User: How can a helical binder grip a surface that mixes greasy side chains with backbone groups seeking hydrogen bonds? My target is a FeoA family protein from Halanaerobium.

Target sequence: MQLQKKLSLKNIPENSEAEILYVPEHSLLAPLGLRKGKKIKILSSQAWNGPLVVEIEGRQIALAKDIAKDILVRHEVLTHAAI

Starting minibinder: SDEIDKLKKKAKMLAKIAKILKEQKKAVRKALKKAGPEKKKKLLAILKNGKAAIKEGKDSLKEMAKKVKDKDLLKKIRKYINIYDIIYKNFLNQ

Predicted starting complex, target first:
């Protein structure tokens, strides 16, 4: 059994996958592949407020954490009941 | 030792991030030559993201340098900070 959470992209763990639920219209980042419904993988997150590396549509892009904080994603979270 | 290895991996990733952002800027600048007004706004937003990410990466390396006692790793971190400074100036020059 899987529990899906709605989270900020900046808080998704390394090597996790998520689906984009919301990108602020004013961000204008759709050309990077940051669009509702797209699957995204977190390849790297950095300590001390460093930028993210994500994979979207087979491409690696780097995102400022300040921008990623406003992107909402759906992330699967395993529960103890799933065993 | 495990802390040094973790910091080494993070520093290497920050160096990779700088390379990704440099290539992203290069692609966006090429696209800007042919962009109409609407596409231009979106491409400039990508450059704004790149500028912010470079600053965040540089700040992360600086904080890392404050914690590192290993002289060899500190030398690498300072080299990566210099790379970030060069790339940041490239973002300013449009």
């Amino acid at each position: 059994m899987q529990l899906q959470k709605k989270l900020s992209l900046k808080n998704i763990p390394e090597n996790s996958e998520a689906e984009i639920l919301y990108v602020p219209e004013h961000s204008l980042l759709a050309p990077l592949g940051l669009r509702k419904g797209k699957k995204i993988k977190i390849l790297s997150s950095q300590a001390w407020n460093g930028p993210l590396v994500v994979e979207i549509e087979g491409r690696q892009i780097a995102l400022a954490k300040d921008i990623a904080k406003d992107i909402l994603v759906r992330h699967e979270v395993l529960t103890h009941a799933a065993i | 030792s495990d802390e040094i290895d973790k910091l080494k991996k993070k520093a290497k990733m920050l160096a990779k991030i700088a390379k990704i952002l440099k290539e992203q800027k290069k692609a966006v600048r090429k696209a800007l030559k042919k962009a109409g007004p609407e596409k231009k706004k979106k491409l400039l937003a990508i450059l704004k993201n790149g500028k912010a990410a470079i600053k965040e990466g540089k700040d992360s390396l600086k904080e890392m340098a404050k914690k590192v006692k290993d002289k060899d790793l500190l030398k690498k971190i300072r080299k990566y900070i210099n790379i970030y400074d060069i790339i940041y100036k490239n973002f300013l020059n449009q």

Reply: It has to cover the nonpolar patches while giving partners to the polar groups it buries. The starting design lays its first two helices against target loops, strands and helices, from L28 and L32 across to W48. All structures and binding effects here are computed, not measured. I mark target residues as such; all others are the binder's.

User: What does M13I/N49Q do?

Reply: M13 rests on target S44, while N49 contacts target L63 and I67 and hydrogen-bonds to the target backbone at A62 and A64. Predicted affinity increases, and this mutant becomes the working design. Q49 keeps those interactions and reaches target L29, and I13 adds target Q46. The longer amide may extend the packing without sacrificing hydrogen bonds, though either edit could be responsible.

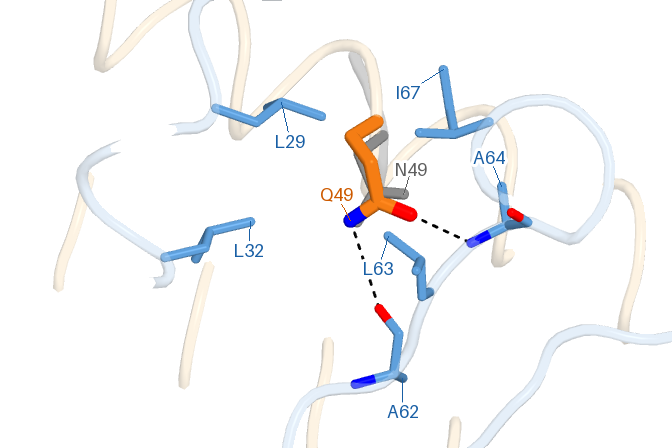
N49Q near target L29, A62, L63, A64 and I67, with the old side chain gray, the new one orange and target residues blue. Each close-up shows one of several predicted models, with close polar atoms joined by dashes; some don't hold up in repeat predictions, and the text doesn't count them.

User: And K10H/L21I/G57N?

Reply: K10 hydrogen-bonds to the backbone of target S45, L21 meets target A62, and G57 grazes target P51. Predicted affinity decreases sharply, so the edits are dropped. The complex cannot be modelled reliably, leaving no contacts to explain why.

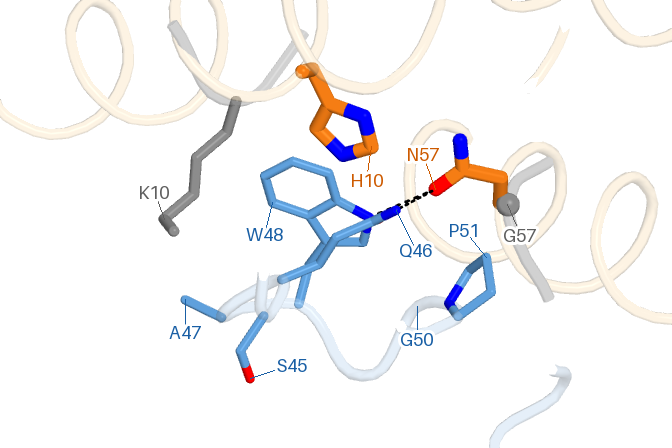
K10H and G57N beside target S45, W48, G50 and P51.

User: What about I17L/Q24Y/K42E/L61I?

Reply: I17 sits against target Q46, P51 and V53, Q24 brushes target L32 and I61, K42 meets target P31, and L61 has no lasting target contact. These edits are predicted to impair binding greatly and are discarded. The binder's placement is uncertain, and no single edit can be blamed.

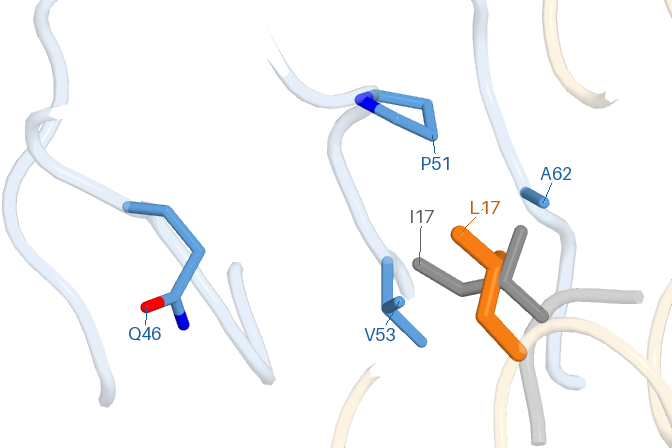
I17L among target Q46, P51, V53 and A62.

User: How does K42E/G50I/S60A fare?

Reply: On helix 2, K42 touches target P31, G50 has no stable target partner, and S60 hydrogen-bonds to the backbone of target A47. Predicted affinity is higher, making this the working design. A60 now lies against target W48, E42 stays on target P31, and Q24 gains a hydrogen bond to the backbone of target A62. Alanine may suit the indole ring, while I50, still off the interface, may steady the helix by replacing glycine.

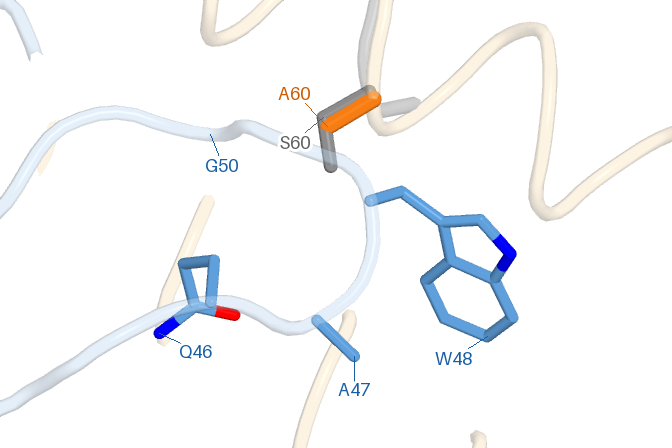
S60A beside target Q46, A47, W48 and G50.

User: What happens with I13Q/K41I/Q49V?

Reply: I13 skims target S44, K41 skims target L28, and Q49 bonds to the target backbone at A62 and A64. Predicted affinity is lower, and the working design stands. V49 still contacts target L29 and I67, but valine's side chain cannot hydrogen-bond, which probably contributes to the loss.

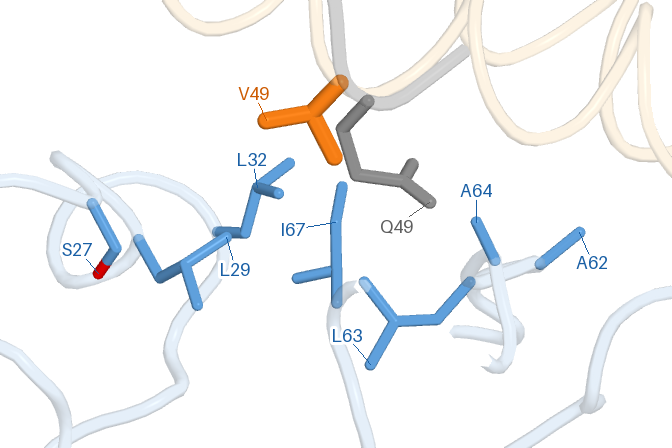
Q49V among target L29, A62, L63, A64 and I67.

User: And A52I/N90D?

Reply: A52 lightly touches target A64, and N90, on helix 3, is off the interface. Predicted affinity is essentially unchanged, so neither edit is kept. I52 sits more fully on target A64, but that extra packing seems to count for little.

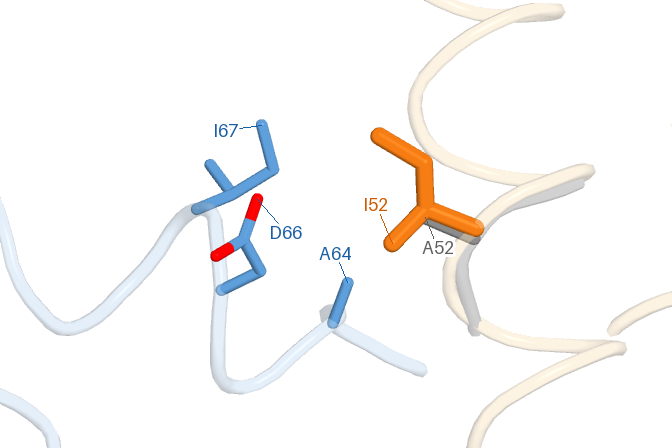
A52I near target A64, D66 and I67.

User: What does L14Q/K41L/A45M/I46M do?

Reply: L14 grazes target P51, K41 grazes target L28, A45 rests on that same leucine, and I46 meets target L32. Predicted affinity decreases, and the mutant is set aside. L41 and M45 contact target L28, and M46 spans target P31 and L32, so the contacts do not explain the decline. Placing polar Q14 by the target's proline may carry a cost.

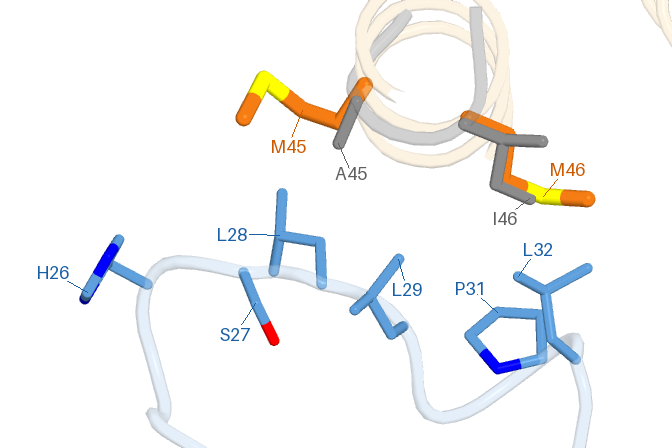
A45M and I46M beside target L28, P31 and L32.

User: How about L14M/A45L/I46Y/E56D?

Reply: L14, A45 and I46 lie by target P51, L28 and L32, respectively. E56 rests against target G50, A64 and K65 and hydrogen-bonds to the target backbone at K65 and D66. Predicted affinity is much lower, so nothing carries forward. D56 keeps only the bond to target K65, suggesting that aspartate is too short to make both. The other edits may contribute, and Q49 also loses target L29.

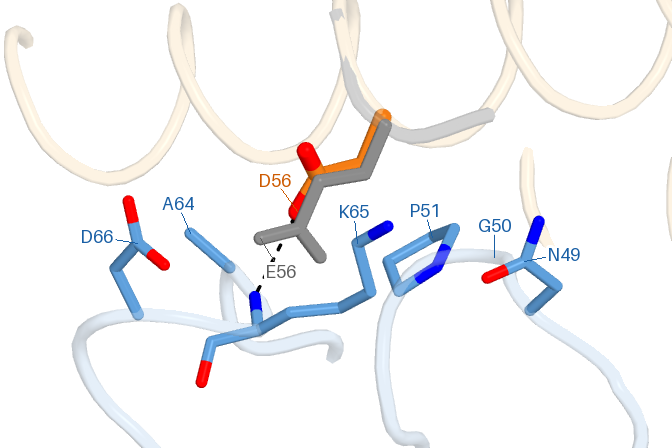
E56D near target G50, P51, K65 and D66.

User: What comes of K10G/Q24E/I87L/F91V?

Reply: K10 now lies on target W48, and Q24 contacts target I61 and bonds to the backbone of target A62. I87 and F91, on helix 3, have no persistent target contact. The set is predicted to improve binding and joins the working design. E24 preserves glutamine's contacts, G10 only skims the target, and I13 picks up target Q46. These small shifts do not clearly explain the gain.

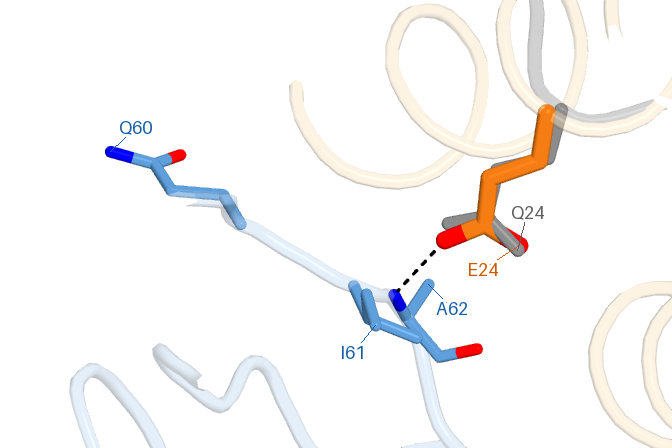
Q24E beside target Q60, I61 and A62.

User: And Q49E/E56T?

Reply: Both old residues hydrogen-bond to the target backbone, Q49 at A62 and A64, and E56 at K65 and D66. Predicted affinity decreases steeply, and the pair is dropped. No trustworthy complex emerges, but glutamate lacks glutamine's donor group and threonine lacks glutamate's reach and charge, so both sets of bonds may suffer.

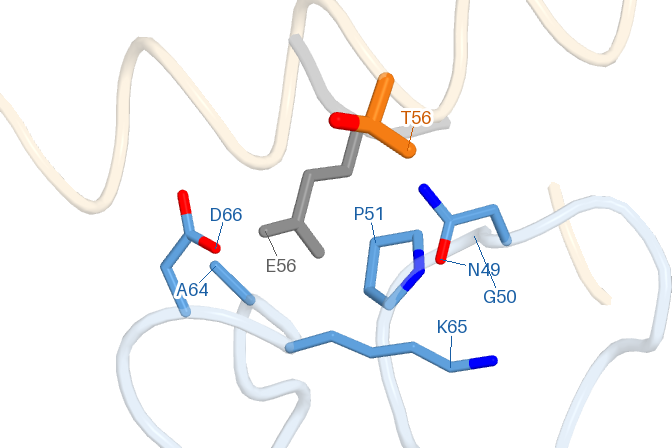
E56T near target G50, A64, K65 and D66.

User: What about L7F/A52M/A53I/K67I?

Reply: L7 leans on target W48, which K67 brushes. A52 grazes target A64, and A53 nestles against target P51 and A64. Predicted affinity is far lower, leaving the working design as it is. I53 adds target A62 and L63, and M52 adds target I67, yet I20, E24 and Q49 each lose a packing partner. The added bulk may push the helices out of position.

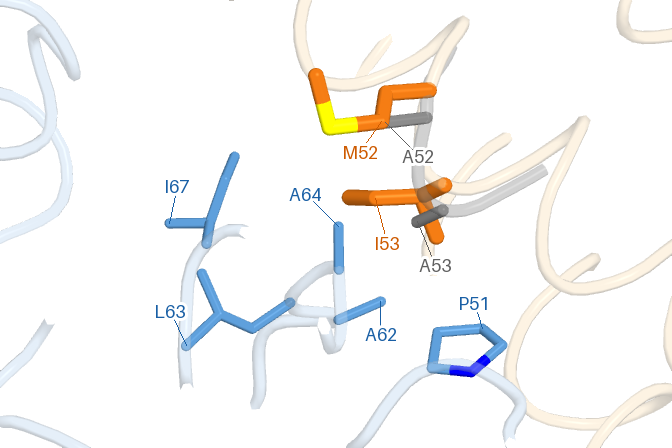
A53I and A52M among target P51, A62, L63, A64 and I67.

User: How does E24G/E42L/E56V turn out?

Reply: E24 bonds to the backbone of target A62, E42 touches target P31, and E56 bonds to the backbone of target K65 and D66. The combination is predicted to impair binding severely and is not kept. The model cannot place the binder with confidence, though removing hydrogen-bonding side chains from both helices is a plausible cause.

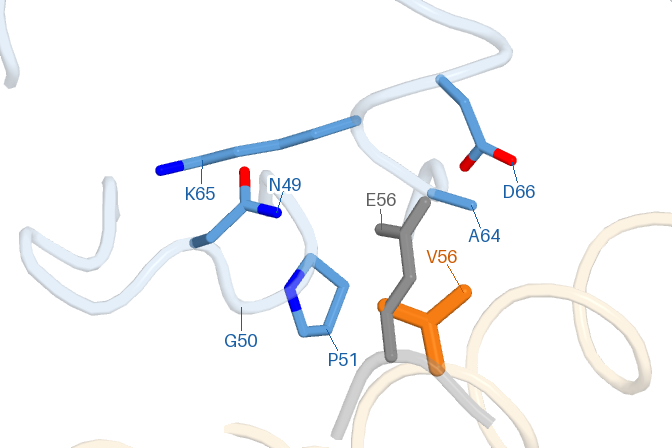
E56V beside target G50, A64, K65 and D66.

User: And I13L/E56K?

Reply: I13 contacts target Q46, and E56 holds the target backbone at K65 and D66. Predicted affinity decreases greatly, so both edits are discarded. L13 adds target S44 and W48, and K56 forms a salt bridge with target D66, but the backbone bonds vanish. Backbone NH groups need an acceptor, which lysine cannot supply, and the new charge pair apparently does not compensate.

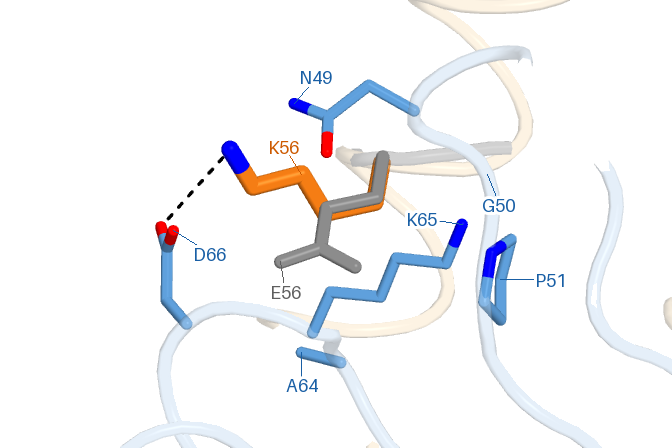
E56K near target P51, K65 and D66.

User: What does G10K/E24Y do?

Reply: G10 skims target Q46 and W48, while E24 contacts target I61 and bonds to the backbone of target A62. Predicted affinity is much lower, and the working design stays. Y24 moves onto target L32 without that bond, and I20 loses target I61 and A62. The ring may fit poorly beside this strand, although the restored lysine could also matter.

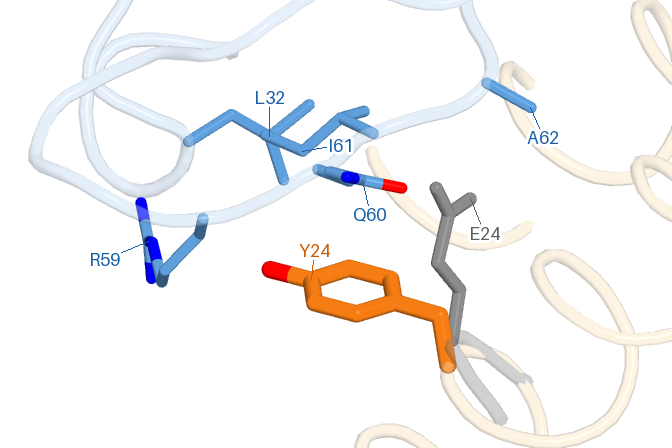
E24Y beside target L32, I61 and A62.

User: What happens with L14S/G57F?

Reply: L14 lightly touches target Q46 and P51, and G57 sits just by that proline. The pair is predicted to impair binding strongly and is dropped. F57 contacts target W48 and P51, but L7 loses target W48 and S14 has no regular target partner. A large ring may crowd a loop that glycine lets approach closely.

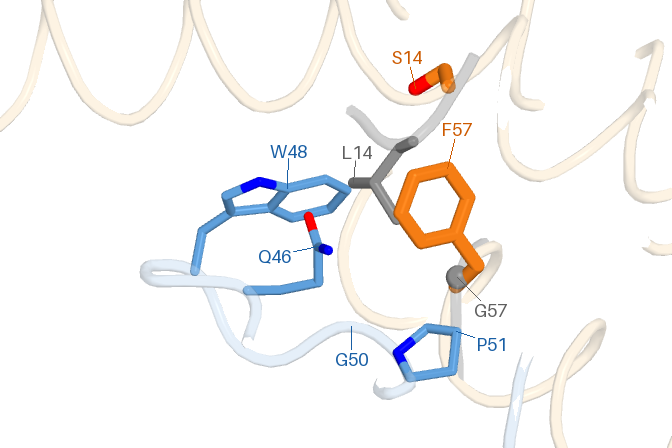
G57F and L14S near target Q46, W48, G50 and P51.

User: And K6M/L7Y/E24Y/G57L?

Reply: K6 brushes target W48 and L7 rests on it, E24 engages target I61 and A62, and G57 grazes target P51. Predicted affinity decreases sharply, so none is kept. M6 and Y7 fall out of contact, and L57 meets target P51. Y24 touches target L32 and hydrogen-bonds to target R59, while I20 loses target V53 and A62. Bulk at 24 and 57 may again disturb the fit.

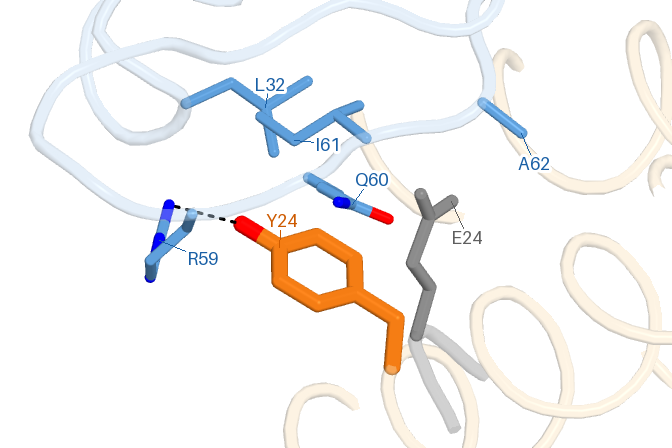
E24Y among target L32, R59, I61 and A62.

User: Which design is best overall, and what does this target want?

Reply: The best carries K10G/M13I/Q24E/K42E/N49Q/G50I/S60A/I87L/F91V. Its predicted affinity is far higher than the starting design's, and its interface is modelled with confidence.

Final sequence: SDEIDKLKKGAKILAKIAKILKEEKKAVRKALKKAGPEKKKELLAILKQIKAAIKEGKDALKEMAKKVKDKDLLKKIRKYINIYDILYKNVLNQ

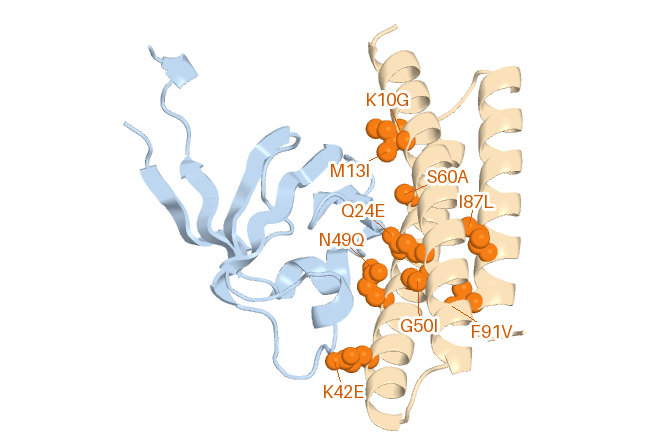
The final complex, with the target pale blue, the binder pale orange and side chains that differ from the start as orange spheres.

The predictions favor polar side chains that reach the target's backbone: glutamine at 49 for target A62 and A64, glutamate at 56 for target K65 and D66, and glutamate or glutamine at 24 for target A62. Around them they favor nonpolar packing, with I17, I20 and L21 covering target P51, V53, I61 and A62, A45 and I46 meeting target L28, P31 and L32, and L7, A60 and M64 surrounding target W48. Small residues, A53 and G57, appear to leave room for target P51.

They disfavor shortening E56 or reversing its charge, removing the amide at 49, placing tyrosine at 24, and enlarging 53 or 57. Every mutant combines edits, so each preference is an inference, but added contacts repeatedly fail to raise predicted affinity when the backbone hydrogen bonds are lost.